User: How can a binder cover a helical surface where oily side chains sit right beside charged ones? My target is a Fido domain-containing protein from Alphaproteobacteria, and my starting design is a 75-residue minibinder.

Target: MSAPKWLSPAVVFAVHDMQIAEHGGAAGLRDAEGLDSTLVRPSQAYEYGLTDLHALAAKYAHGLASAHPFVDGNKRTAFLAAFIFLRINGLNLAASEIDVVRHTLALAAGKCLQGEYAEWLRMGTKPVDLANAPAP

Starting binder: GLSIPELYAKLARLLKQLKKKGKKVRELKRGSKNISTIRRELTDTIFDIAETILAMEDAGVTLKEGRKAVKEGLK

Here is the predicted structure of the unmutated complex.
Amino acid sequence: MSAPKWLSPAVVFAVHDMQIAEHGGAAGLRDAEGLDSTLVRPSQAYEYGLTDLHALAAKYAHGLASAHPFVDGNKRTAFLAAFIFLRINGLNLAASEIDVVRHTLALAAGKCLQGEYAEWLRMGTKPVDLANAPAP
Amino acid sequence: GLSIPELYAKLARLLKQLKKKGKKVRELKRGSKNISTIRRELTDTIFDIAETILAMEDAGVTLKEGRKAVKEGLK
């Protein structure tokens, strides 16, 4: 079984810029070291035995929502990082905007644990290609 | 596959599209049927960007070079 495809920092920057363009707010990176630290945590956790894609996705979301590496747009970027991570690994998430906001705000406030966020992601995802089961 | 120069050109085009579509969504009224269509297009564009960046990294473009290219394309 091959390792997941990990998010490049470049993708996260592009996602963040999209959020600022769509929703407004101040652009910019407040904490470059915090961003870098946040983005390596899922691959590090994988090396220590965390293989569940939804749990890894939730770790991206929690890290970005908690560390606040950008001036604005951290919560929306946190969700989109999880979403894109799942998608590049073959899982498409369908969720309403209201549910996205609710769960991601709760995660950022510490009212939703990473495990609870991962379970929410799991309930909303399906394989991108349902006609072809994943090969070993 | 695309050459490294072609991948850079594709990335620049996709980043330009991303900025335009993001601005367009911001200008639309909430609840508009057009906003859900454009948000789907935004999502597709970001997937294409992610796939393009992965292809660049597979071809030997460093993480630092990729970040620089995105920063330039978003100016």

Advisor: It has to bury the nonpolar groups while leaving the charges either paired or in water. Here, the binder's second helix lies across target V11, A14, M18, F83 and I84, with the first and third helices also touching the site. Binder R39 forms salt bridges with target E22 and E97, and binder R67 with target D36. Every structure and binding effect I describe is computed rather than measured.

User: With the starting design as the current lead, how does F47M stack up on binding?

Advisor: Roughly level, by prediction, so F47 stays. This second-helix phenylalanine rests against target R87. Flexible methionine keeps that contact and also reaches target I84, with no clear benefit.

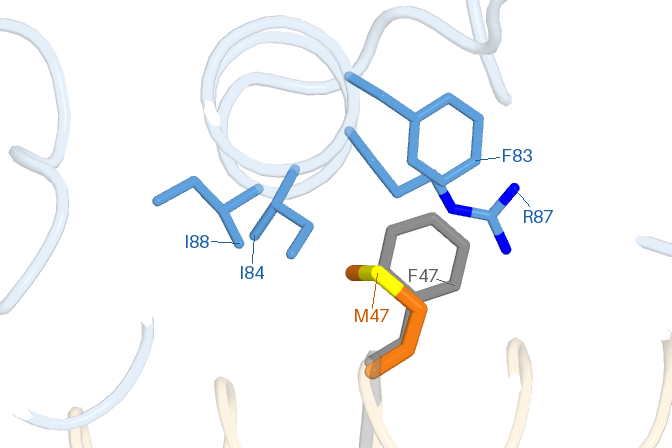
F47M near target F83, I84, R87 and I88, with the old side chain gray, the new one orange and target residues blue. These views use one predicted model apiece and draw its polar contacts as dashes; a bond that most other predictions lack is treated as absent in the text.

User: Should L42W/R67F bind worse than the current lead?

Advisor: Yes, it is predicted to be far worse. In the lead, second-helix L42 meets target M18, while third-helix R67 lies against target P9 and F13 and pairs with D36. The variant cannot be placed reliably on the target. Added bulk or the missing charge could be responsible.

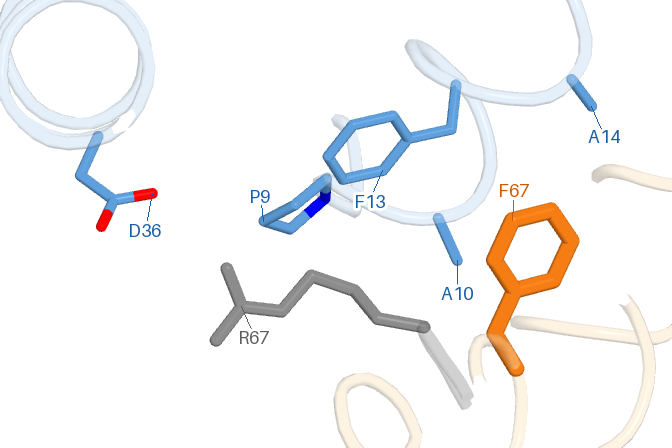
R67F, with the variant overlaid on the earlier pose, near target P9, F13 and D36.

User: Would ordering V70W give me a better binder?

Advisor: No, expect a worse one. Valine on the third helix sits against target A10 and A14. Tryptophan spreads over F13, A14 and D17, but binder R67 loses its salt bridge and binder I46 leaves target V15. The large ring may disturb the fit of its neighbours.

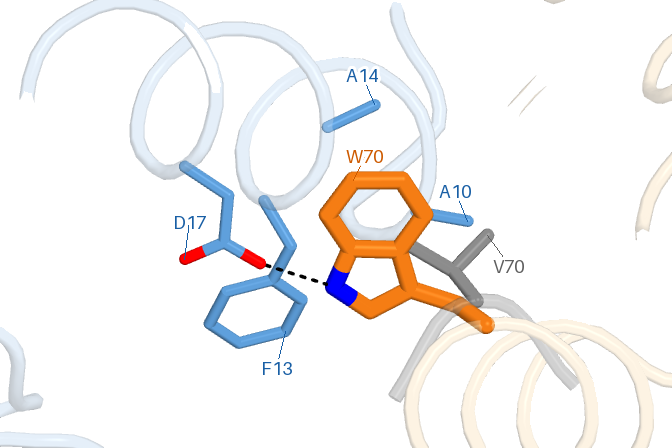
V70W beside target A10, F13, A14 and D17.

User: How does A50F compare with the current lead?

Advisor: It falls behind in the predictions. The second-helix alanine touches target V11. Phenylalanine adds target W6, L7, I84 and I88, while binder T43 loses target F83. Although the surroundings are hydrophobic, a ring here may prop the helix away from the surface.

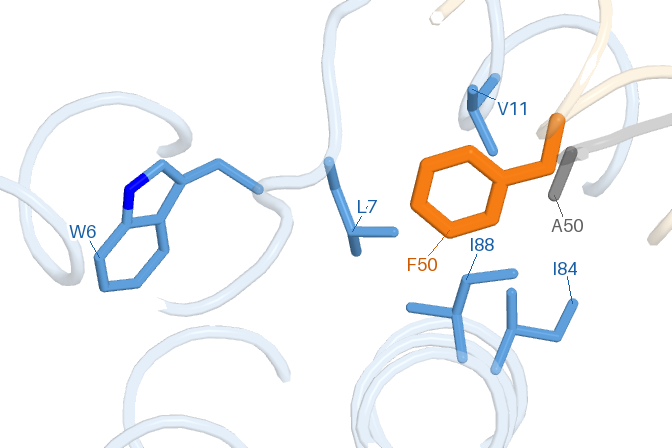
A50F among target W6, L7, V11, I84 and I88.

User: Is K19F likely to weaken binding?

Advisor: Yes, that is the prediction. The first-helix lysine only grazes target D17, whereas phenylalanine lies against D17 and A21. Binder L63 gains target A10, but binder L18 and V70 lose contacts and R67 loses its salt bridge. An aromatic ring beside a carboxylate may be poor compensation.

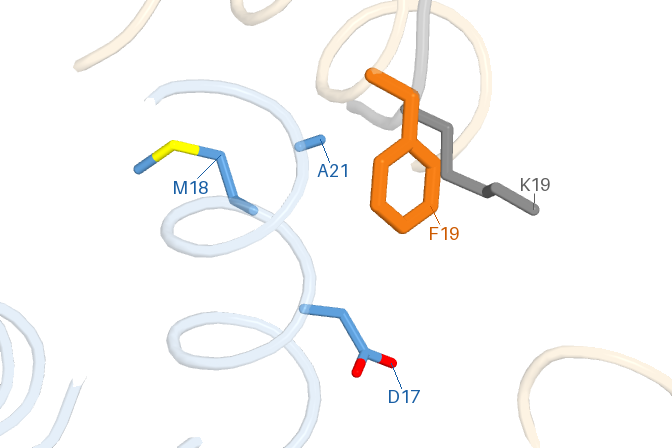
K19F beside target D17, M18 and A21.

User: Would L18A be a better binder to order?

Advisor: Yes, it is predicted to be far better and becomes the current lead. The first-helix leucine contacts target A14 and M18, while alanine hardly reaches M18. The binder resettles, bringing its L15 and I49 onto target M18 and its A50 onto target I84. It gives up the L42 contact with M18, and its V25 and R39 let go of target E22. The leucine plausibly obstructs a better overall fit.

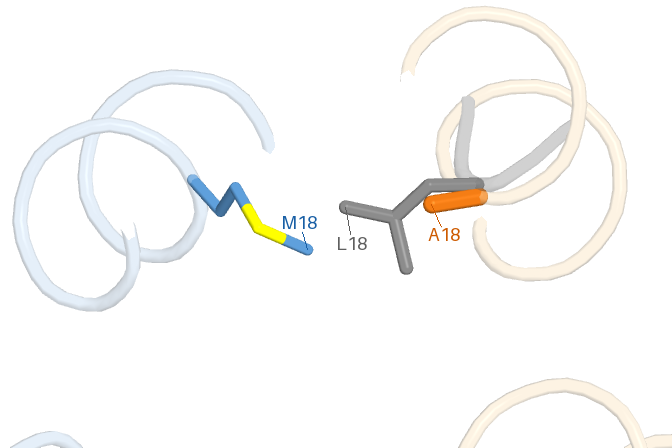
L18A near target M18, with the old binder overlaid on the new pose.

User: Where does I46T/R67A stand against this lead?

Advisor: Far behind, as modelled. Second-helix threonine still touches target M18 and I84, but puts a hydroxyl where isoleucine offers only hydrocarbon. Alanine keeps target F13 but cannot form the salt bridge that R67 now makes with target D17. The binder also shifts, separating its D44 from target R87. Either replacement could drive the loss.

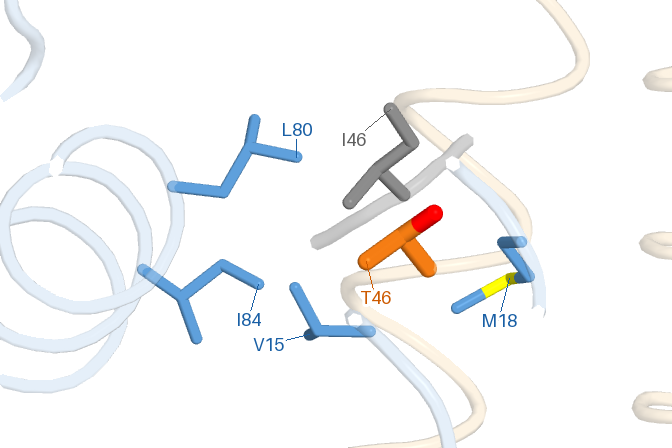
I46T among target V15, M18, L80 and I84.

User: We are deciding what to keep, so should R39L/L74I bind worse?

Advisor: No, predicted binding is about the same, and the lead stands. Second-helix L39 still touches target E97, without arginine's salt bridge. Third-helix I74 keeps leucine's contacts with target D17 and M18 and adds A21. The bridge looks dispensable, unless the two replacements offset each other.

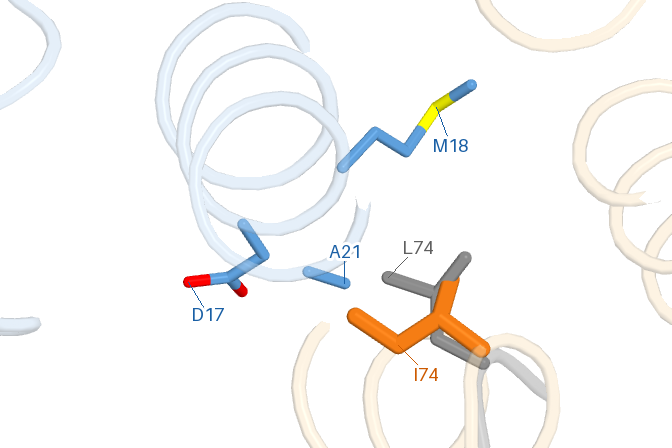
L74I beside target D17, M18 and A21.

User: Would L74G improve on what I have?

Advisor: No, it is expected to bind worse. Glycine gives up leucine's hold on target D17 and M18. The binder moves, and although its A18 and K19 reach target M18, its L15 leaves that residue and its D44 parts from target R87. Glycine may also loosen the end of the helix.

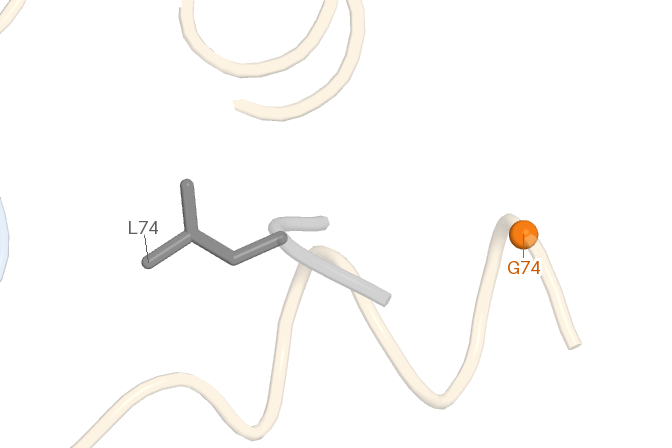
L74G, with the old binder overlaid on the new pose.

User: How does L15Y/R39V measure up?

Advisor: Far behind the current lead in predicted binding. Tyrosine on the first helix touches target M18 as leucine does, while valine loses target E97 altogether. Tyrosine may be too bulky or polar there, or valine may suit the helix poorly, but the pair does not separate these possibilities.

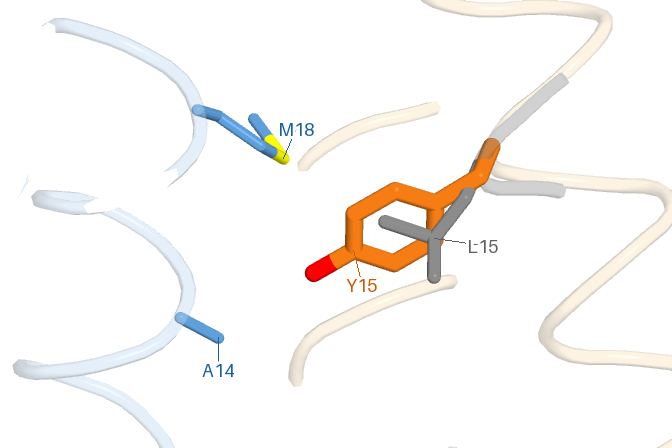
L15Y beside target A14 and M18.

User: Should I expect weaker binding from P5A/R30K?

Advisor: No, expect about the same, so neither replacement is kept. Binder position 5 lies in the first helix and position 30 in a loop, and neither engages the target consistently before or after.

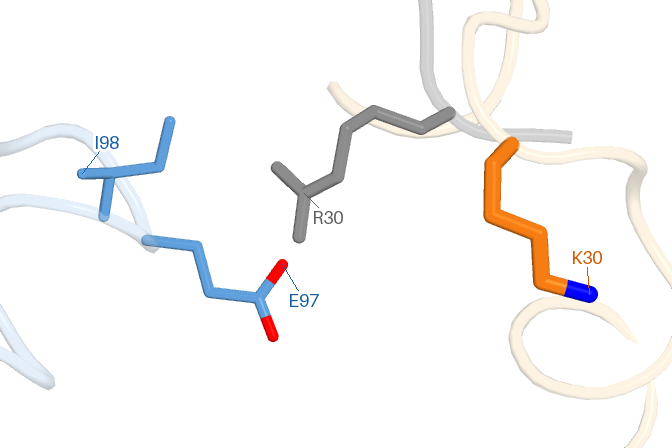
R30K with target E97 and I98.

User: Would ordering G22K get me a better binder?

Advisor: No, a worse one, by prediction. The first-helix glycine just brushes target E22. Lysine lies along E22 and hydrogen-bonds to the backbone of target M18. Those contacts look favorable and do not explain the result.

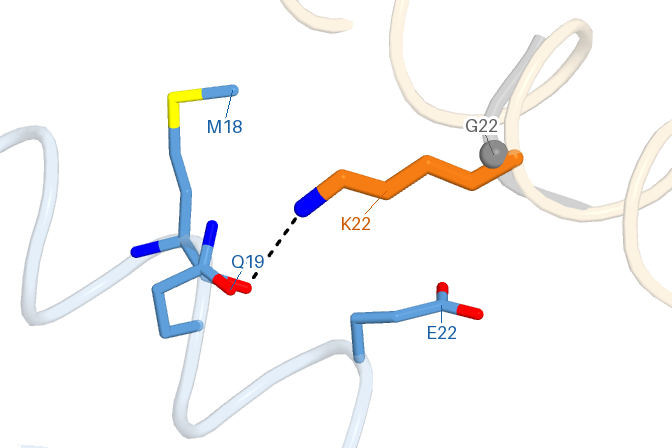
G22K beside target M18, Q19 and E22.

User: How does D44P/L54A fare against the current lead?

Advisor: It is computed to be far behind, with no dependable bound arrangement. In the lead's second helix, D44 pairs with target R87 and L54 covers target V11. Proline removes the charge and tends to break helices, while alanine offers less nonpolar surface, so both could contribute.

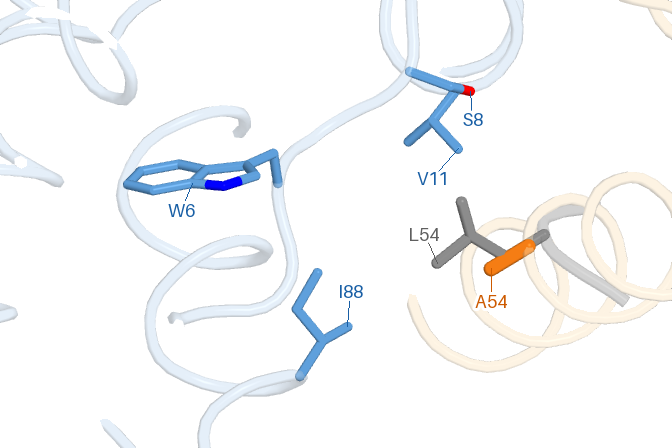
L54A near target W6, S8, V11 and I88.

User: Should G22Y/F47Y bind worse than the current lead?

Advisor: No, it is predicted to bind better, and both replacements join L18A in the lead. Binder Y22 lies against target E22 and hydrogen-bonds to target Q19, spanning a gap that glycine leaves open. Binder Y47 touches target R87 and I88, just as phenylalanine does in the previous lead. The new contacts are at position 22, though this variant alone cannot assign credit.

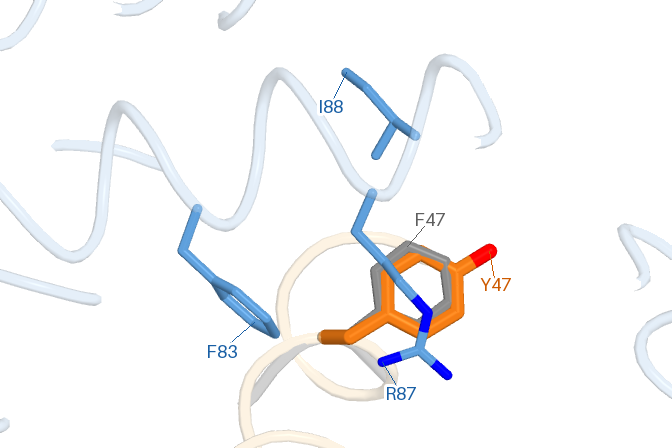
F47Y beside target F83, R87 and I88.

User: Would Y47A give me something better?

Advisor: No, an equivalent binder is expected, so Y47 stays. Alanine keeps target R87 and loses I88, which binder E51 picks up. The ring seems unnecessary, which suggests that Y22 is the more important of the two tyrosines.

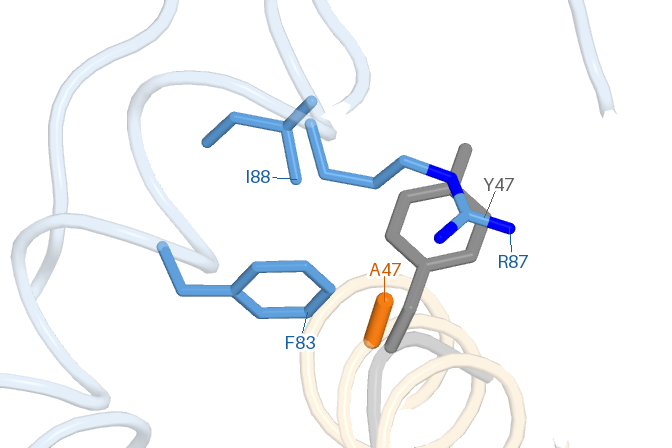
Y47A beside target F83, R87 and I88.

User: How does Y22A/K71Y stack up?

Advisor: Behind the current lead, as modelled. Alanine touches target A21 and E22 but loses the hydrogen bond to Q19. On the third helix, lysine rests against target D17, which tyrosine scarcely reaches. The binder also shifts, its R39 replacing its R26 as the partner of target E22 and its L15 leaving target M18. Either replacement may be responsible.

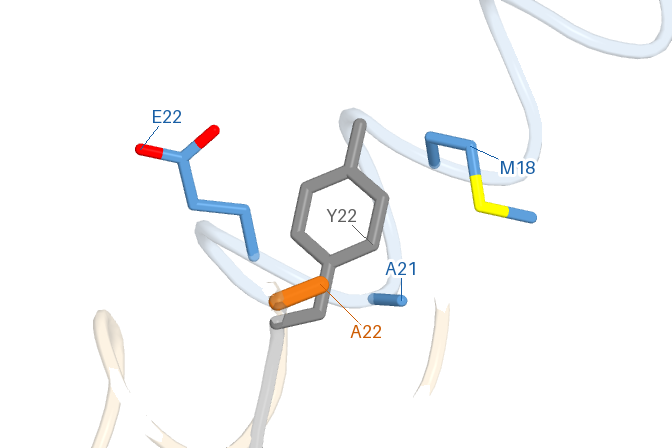
Y22A near target M18, A21 and E22, with the old binder overlaid on the new pose.

User: Is K71S/L74A likely to bind worse?

Advisor: Yes, far worse in the predictions. Serine no longer holds target D17, and alanine only skims A21 where leucine covers D17, M18 and A21. Shortening both side chains probably leaves this end of the third helix with little grip, in keeping with L74G.

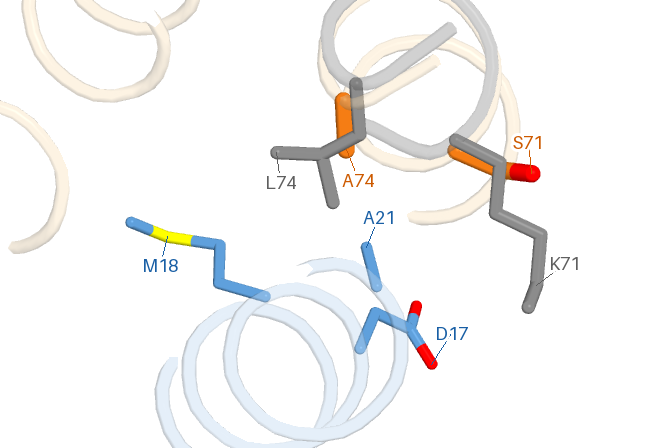
K71S/L74A beside target D17, M18 and A21.

User: Would ordering T43L/G66I give me a better binder?

Advisor: Yes, a better one is predicted, and both replacements are kept. Second-helix leucine meets target F83 as threonine does, but offers the ring a wholly nonpolar partner. Third-helix isoleucine reaches target A10, where glycine has no lasting contact. Both also favor a helix more than the residues they replace, so packing or helix stability at either position could explain the gain.

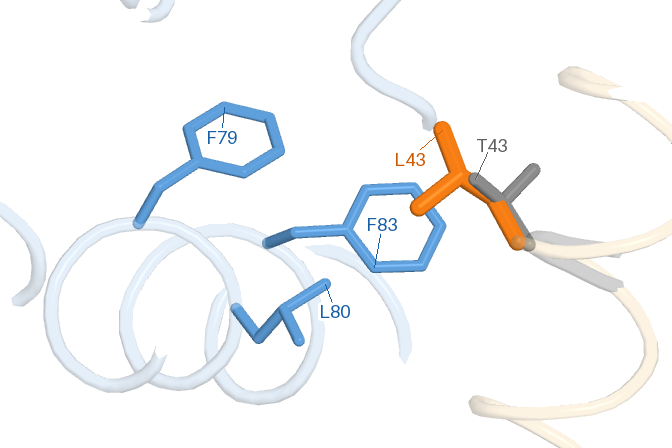
T43L beside target F79, L80 and F83.

User: Which design comes out best overall, and what does this target want?

Advisor: The best carries L18A/G22Y/T43L/F47Y/G66I. It is predicted to bind far better than the start, and its interface is modelled with confidence.

Final binder: GLSIPELYAKLARLLKQAKKKYKKVRELKRGSKNISTIRRELLDTIYDIAETILAMEDAGVTLKEIRKAVKEGLK

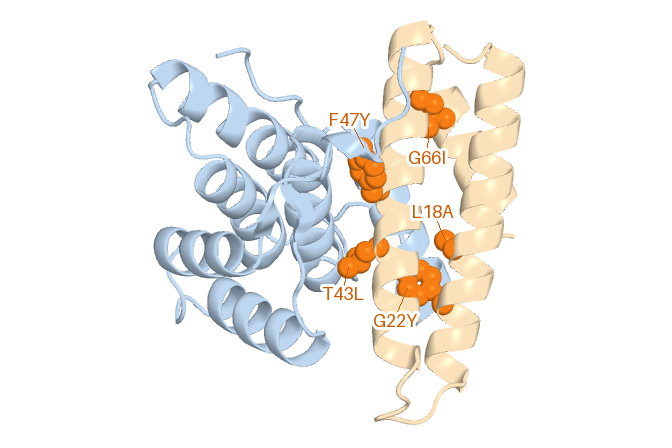
The whole final complex, with the target pale blue, the binder pale orange and side chains that differ from the start as orange spheres.

The predictions favor a nonpolar core of well-matched sizes. Binder L15, I46, I49 and L74 surround target M18, and binder L43 and I46 cover target L80, F83 and I84. Binder I53, L54, L63 and I66 cover the patch at target A10 and V11. Within this core, some binder positions do better small: alanine over leucine at 18 is the clearest case, along with alanine over phenylalanine at 50 and valine over tryptophan at 70. Position 74 does best with a substantial aliphatic side chain such as leucine or isoleucine.

Around the rim, the favored design supplies polar partners: binder Y22 for target Q19, R26 for target E22, E57 for target S8 and R67 for target D17. Binder position 47 is permissive, and position 39 appears to tolerate leucine.

The predictions disfavor adding bulk merely to gain contacts, as with phenylalanine at binder position 19 or lysine at 22, and they disfavor trimming the end of the third helix. Paired replacements also suggest, less certainly, avoiding proline in the second helix, a polar residue at 46, large rings at 15 or 42, and the loss of R67.